# Nanobody edits against an Edwardsiella tarda aryl-sulfate sulfotransferase

The target was aryl-sulfate sulfotransferase from Edwardsiella tarda.

Target sequence: MCTVFSGQNPFNYTSSARSVRICGHVTSIRLENKFWQILESLAISQNKTLGQFISKLYMEALDNNIDMKNFSSLLRCSCLIHLENRVDQVNAA

Starting nanobody, numbered sequentially along the chain: EVQLVESGGGLVQAGGSLRLSCAASGFTLRSLGMGWYRQAPGKQRVVVASILLDIPLYYPDSVKGRFTISRDNAKNTVYLQMNSLKPEDTAVYYCAKYEGLFTRRVHWGQGTQVTVSS

In silico complex, binder last:
């Protein structure tokens, strides 16, 4: 068994559910813990709390007729785009 | 087929403003994300803003607070409002549509020149 696999932090790919208040309703969202970390960073970059950011994205998804069973995937997509852009900017500087 | 047509570039004095538009057309209305990139002469094309639906996802520090990305879903158009322009903002600006979840595979527009004189 090689060191690379034993060196992975299991917390990063373990999922957690968090309760989020959206439009007066409490909704439970389950994401891998690494995505929660990226979402927190993304919200800060927008001068929003995590709840504010998720609520805004939720409302935009409804306005664009996104099937809400796909909302966790939309959250993951926002994280991936944000992270990729941030990494690319560091490399270009 | 996706087509991206940028407009709104031109010559402006430092401290001025421009609004770029990117009109999108095609059969891939499920685009998850859009971006604005710029390429100065002899430099790599770099991101200046990205957006998913109506939510901005990234601005580099060099433009944060001065540039604003936005989207009009009814017109299928993405905008870049550029305020307090500086000579170092001079570049060809490109609209991009991200292909799926990976930002490294994008459809590009033709580009629009922005020139900021001192």

All structures and outcomes here were computed, and none was measured.

## 1. L101M

L101M, in CDR3, was predicted to be severely damaging relative to the starting design. The leucine had rested against target C77 and L80, and with methionine the nanobody could not be placed reliably. Both residues are hydrophobic, so leucine's compact, branched shape probably mattered.

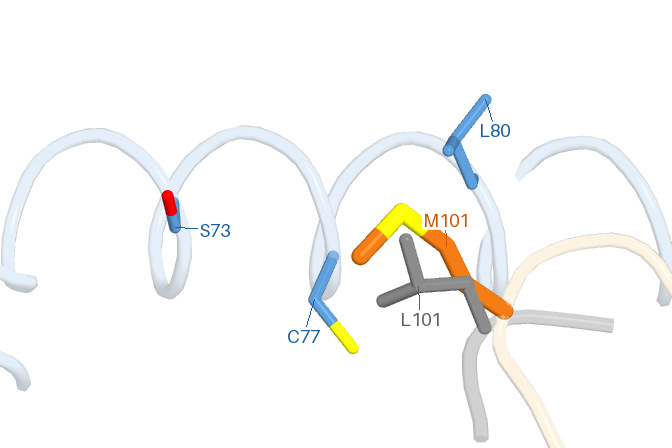
L101M near target S73, C77 and L80, with the old side chain in gray, the new one in orange and target residues in blue. Throughout, dashed lines are the polar contacts of just the one model drawn; the discussion ignores those that don't recur across predictions.

## 2. I55E

The CDR2 edit I55E was expected to reduce affinity sharply. Isoleucine had nestled among target F53, K56, L57 and E60, whereas the variant had no dependable binding mode. Glutamate would bring a charge into a partly hydrophobic patch, close to the like charge of target E60, which may explain the loss.

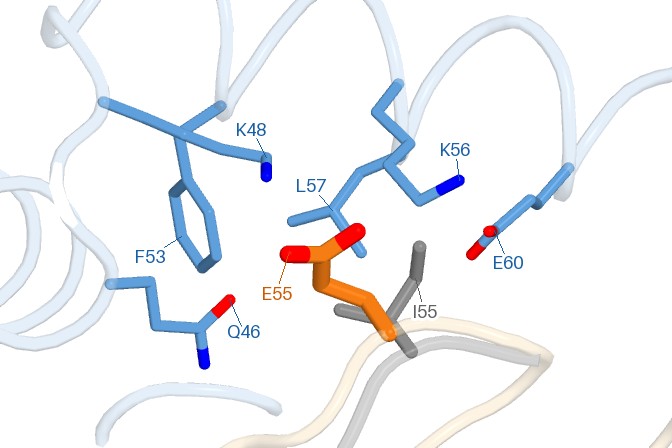
I55E with target F53, K56, L57 and E60.

## 3. Y58Q

With Y58Q in CDR2, the variant ranked far lower than the starting design. Tyrosine had lain along target N85, R86 and Q89, and the modelled complex became uncertain without it. Although those neighbours are polar, they may be better served by a broad ring to lean on than by a flexible amide.

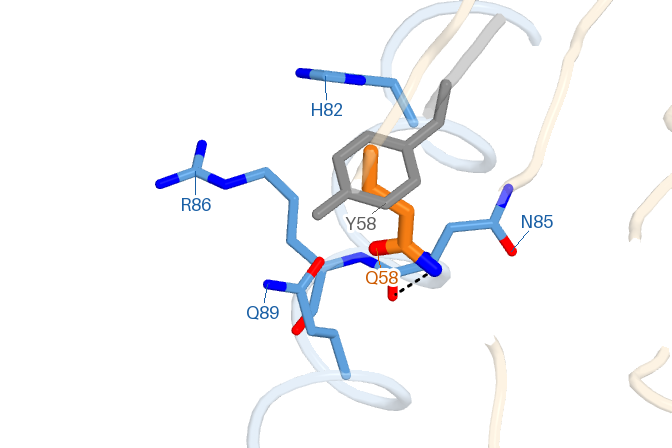
Y58Q beside target H82, N85, R86 and Q89.

## 4. L52G

L52G, also in CDR2, came out far behind in the prediction. Leucine had contacted target L74 and S78, and no convincing complex emerged for the variant. Glycine presumably left that helical surface uncovered and may also have loosened the loop.

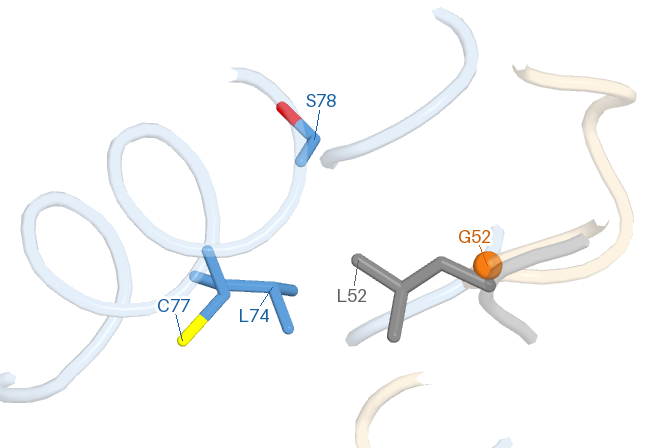
L52G, superimposed on the earlier design's pose, with target L74, C77 and S78.

## 5. Y98H

The variant with Y98H in CDR3 was expected to be a much weaker binder. The tyrosine had pressed against target I81, while the histidine variant's position on the target was unresolved. A smaller, more polar ring is plausibly a poorer partner for isoleucine.

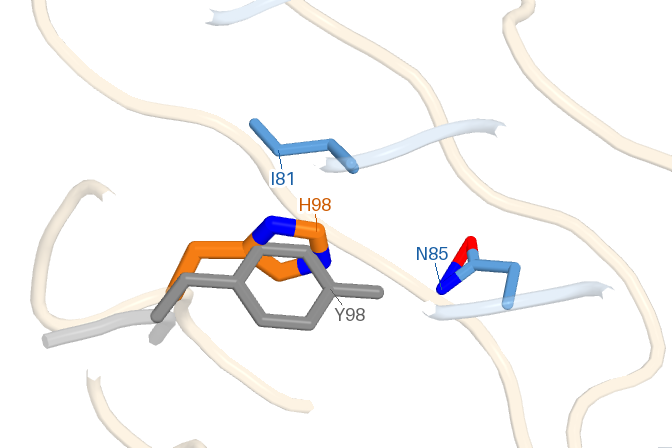
Y98H next to target I81 and N85.

## 6. S50Y

S50Y, in CDR2, ranked far lower than the starting design. Serine had formed a hydrogen bond with target N85, and tyrosine gave no trustworthy arrangement of the two proteins. Its hydroxyl sits at the end of a bulky ring, which probably did not fit where serine had.

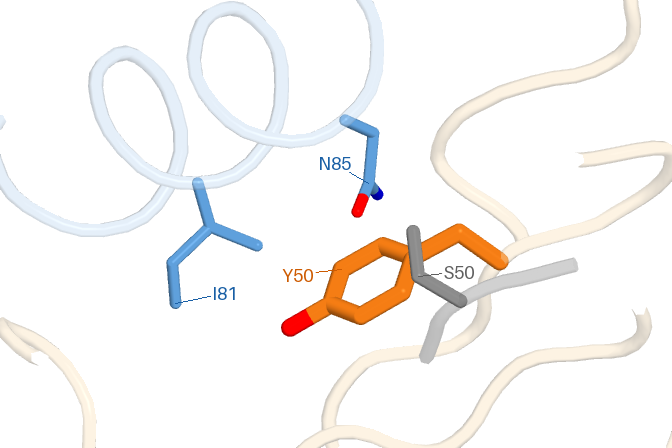
S50Y with target I81 and N85.

## 7. L101W

The CDR3 edit L101W was expected to reduce affinity greatly. Leucine's fit against target C77 and L80 gave way to an unreliable model. Taken with the methionine variant, this suggested that the site depends on shape and that extra hydrophobic bulk is no substitute.

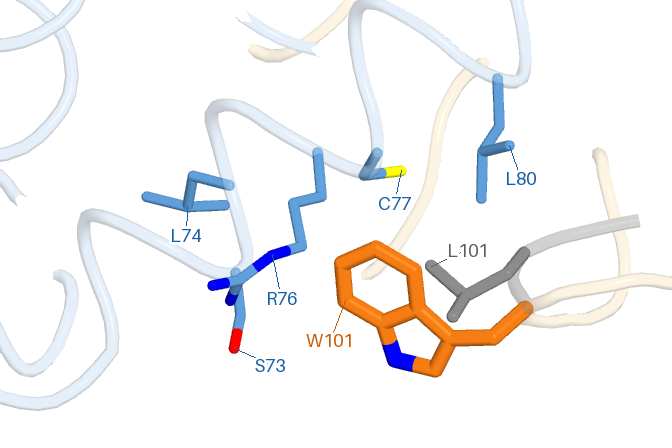
L101W among target S73, L74, R76, C77 and L80.

## 8. S50T

S50T, in CDR2, was predicted to be highly damaging, and the starting nanobody remained the best design so far. Threonine could in principle have kept serine's hydrogen bond to target N85, yet the variant had no well-defined placement. Even one added methyl group may have crowded the site or turned the hydroxyl away.

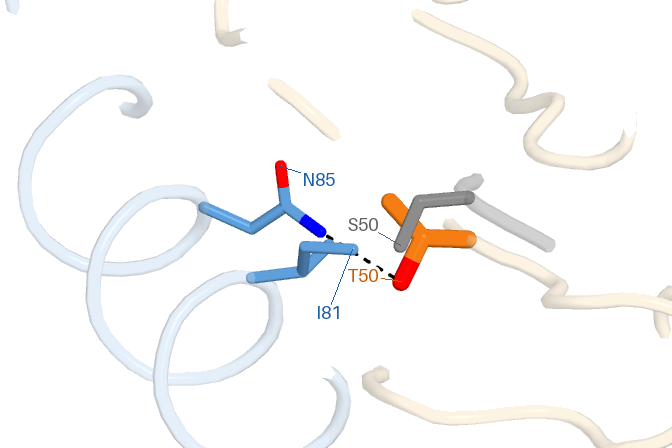
S50T beside target I81 and N85.

## 9. D54G

D54G, in CDR2, was expected to enhance affinity and was carried forward. Aspartate had sat against target E60, putting two negative charges close together. With glycine, the backbone at this position made a hydrogen bond to that same glutamate. The gain probably came from exchanging a repulsion for a favorable polar contact.

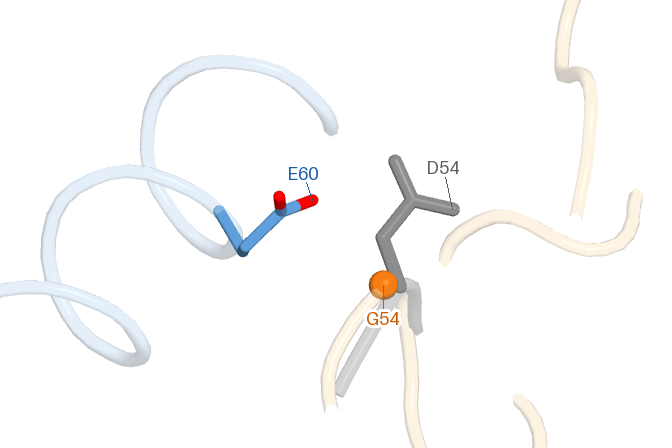
D54G next to target E60.

## 10. I55Y

Adding I55Y in CDR2 put the variant far behind the D54G design in the prediction. Isoleucine had fitted among target F53, K56, L57 and E60, but no credible complex was found with tyrosine. The long aromatic side chain was likely too large for a site suited to a compact aliphatic one.

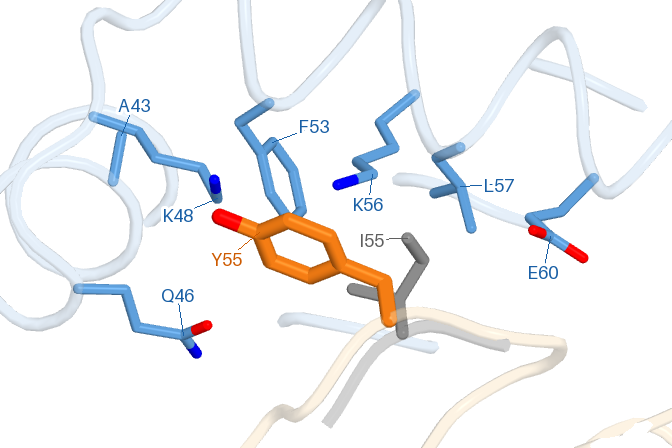
I55Y with target Q46, F53, K56, L57 and E60.

## 11. G100D

The CDR3 edit G100D was predicted to be advantageous and joined D54G in the best design so far. Neither glycine nor aspartate touched the target consistently. Nearby, however, binder Y98 gained a hydrogen bond to target N85, and binder L101 gained contact with target I81. Replacing a flexible glycine may have settled CDR3 into a shape that presented these neighbours better.

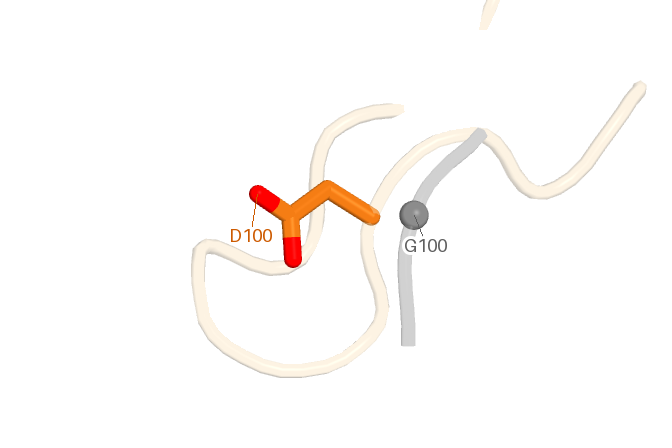
G100D, with no target residue near enough to be shown.

## 12. V106L

V106L, in CDR3, ranked lower than the best design so far and was dropped. Neither valine nor leucine made a lasting contact with the target, so the contacts did not explain the result.

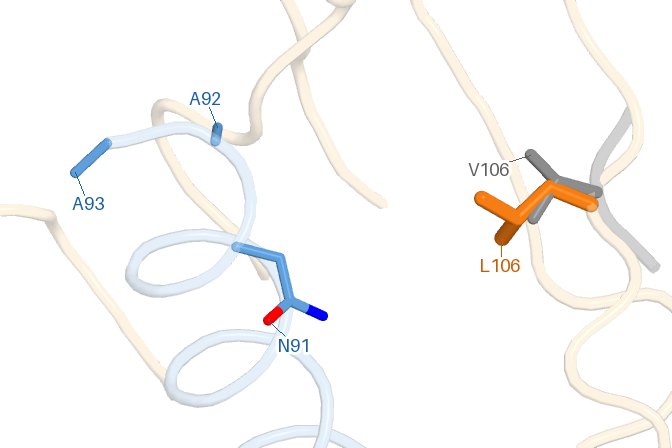
V106L with target N91, A92 and A93.

## 13. I55V

With I55V in CDR2, the variant was expected to be a stronger binder, and the edit was kept alongside D54G and G100D. Valine met target F53, K56, L57 and E60 just as isoleucine had, so the contacts alone did not account for the gain. Unlike glutamate or tyrosine, valine preserves the branched aliphatic character, and being one carbon smaller may have eased a tight fit.

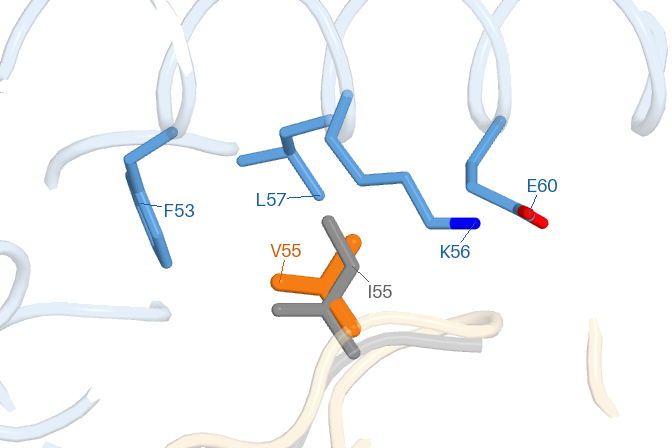
I55V among target F53, K56, L57 and E60.

## 14. L53G

L53G, in CDR2, came out far behind the best design so far in the prediction. Leucine had covered target E60, A61 and N64, and without it the nanobody's placement was uncertain. Lost packing was a likely cause, and a second glycine beside binder G54 may also have made the loop too mobile.

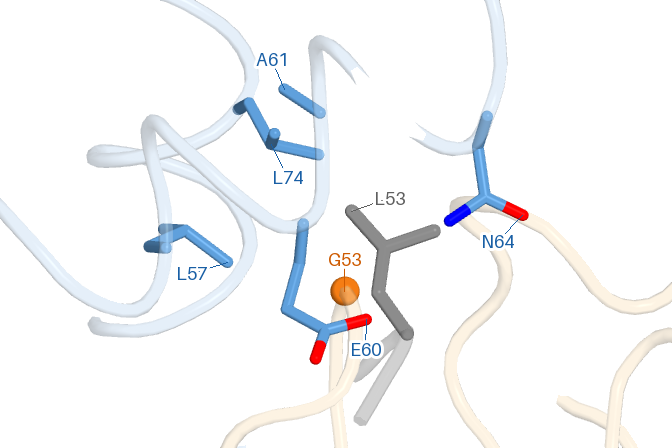
L53G, overlaid on the earlier design's pose, with target L57, E60, A61, N64 and L74.

## 15. L57I

The binder edit L57I, in CDR2, was predicted to be very damaging. Leucine had been tucked against target L42, F53, S78 and I81, with its backbone hydrogen-bonded to target H82. The isoleucine variant yielded no reliable complex. Since the two residues are the same size, moving the branch closer to the backbone probably spoiled a close fit.

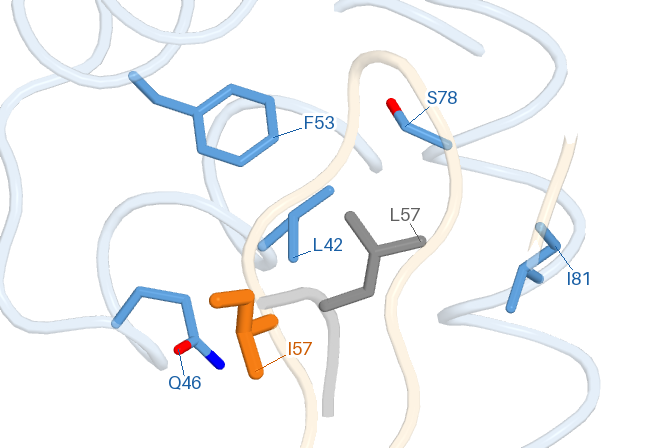
L57I, superimposed on the earlier design's pose, with target L42, Q46, F53, S78 and I81.

## 16. S50L

S50L, in CDR2, ranked far lower than the best design so far. Leucine still touched target N85 but lacked serine's hydrogen bond. Elsewhere, binder V47, L57 and Y98 lost their packing against target N85, L42 and I81, respectively. Binder Y58 gained a hydrogen bond to the backbone of target N85, and binder F102 reached target C77, but these evidently did not compensate. As with tyrosine and threonine, a side chain larger than serine seemed to disturb its surroundings.

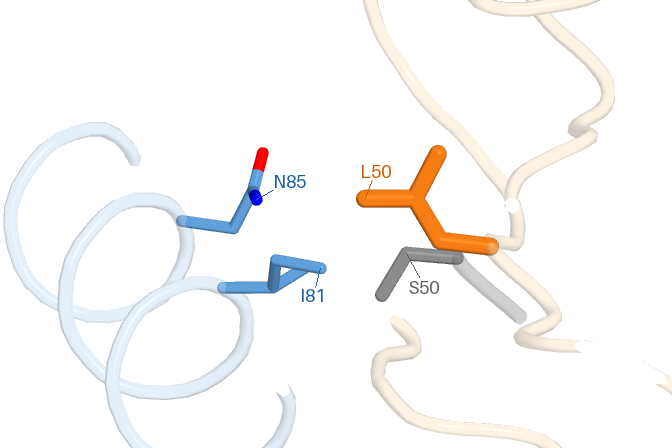
S50L near target I81 and N85.

## 17. S31A

S31A, in CDR1, was predicted to be tolerated, ranking about level with the best design so far, and was not carried forward. Serine and alanine each only grazed target I66, which suggested that the hydroxyl contributed little at this edge of the interface.

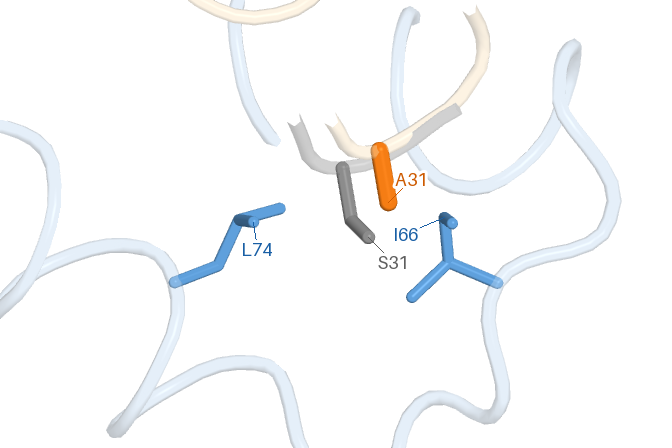
S31A with target I66 and L74.

## The final design

The best design overall carried D54G, I55V and G100D, and it ranked far higher than the starting nanobody, with a confidently predicted interface.

Final sequence: EVQLVESGGGLVQAGGSLRLSCAASGFTLRSLGMGWYRQAPGKQRVVVASILLGVPLYYPDSVKGRFTISRDNAKNTVYLQMNSLKPEDTAVYYCAKYEDLFTRRVHWGQGTQVTVSS

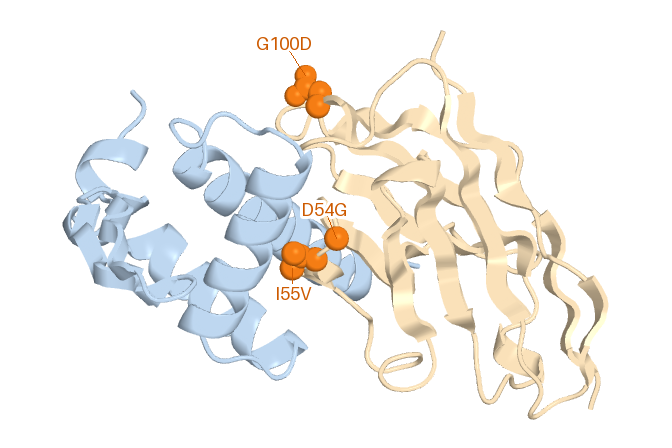
The whole final complex, with the target in pale blue, the binder in pale orange and the side chains that differ from the start as orange spheres.

## What this target wants from a binder

The predictions favored closely fitted CDR2 and CDR3 side chains on a mostly helical target surface. In CDR2, that meant leucine at binder positions 52, 53 and 57, a small branched hydrophobe at 55, where valine did best, and tyrosine at 58. Serine suited position 50, where it hydrogen-bonded to target N85, and glycine suited position 54, where the backbone bonded to target E60.

In CDR3, the predictions favored tyrosine at 98 against target I81 and N85, and leucine at 101 against target C77, L80 and I81. Aspartate at 100 appeared to help indirectly. Binder R104 formed salt bridges with target E84 and D88 in both the starting and final models, although no variant tested its importance.

The predictions argued against acidic side chains near target E60, anything larger than serine at 50, a bulky ring at 55 or 101, and glycine in place of the leucines at 52 and 53. Even the modest edits S50T, L57I, Y98H and L101M were expected to reduce affinity greatly, so chemical similarity alone was a poor guide at this interface.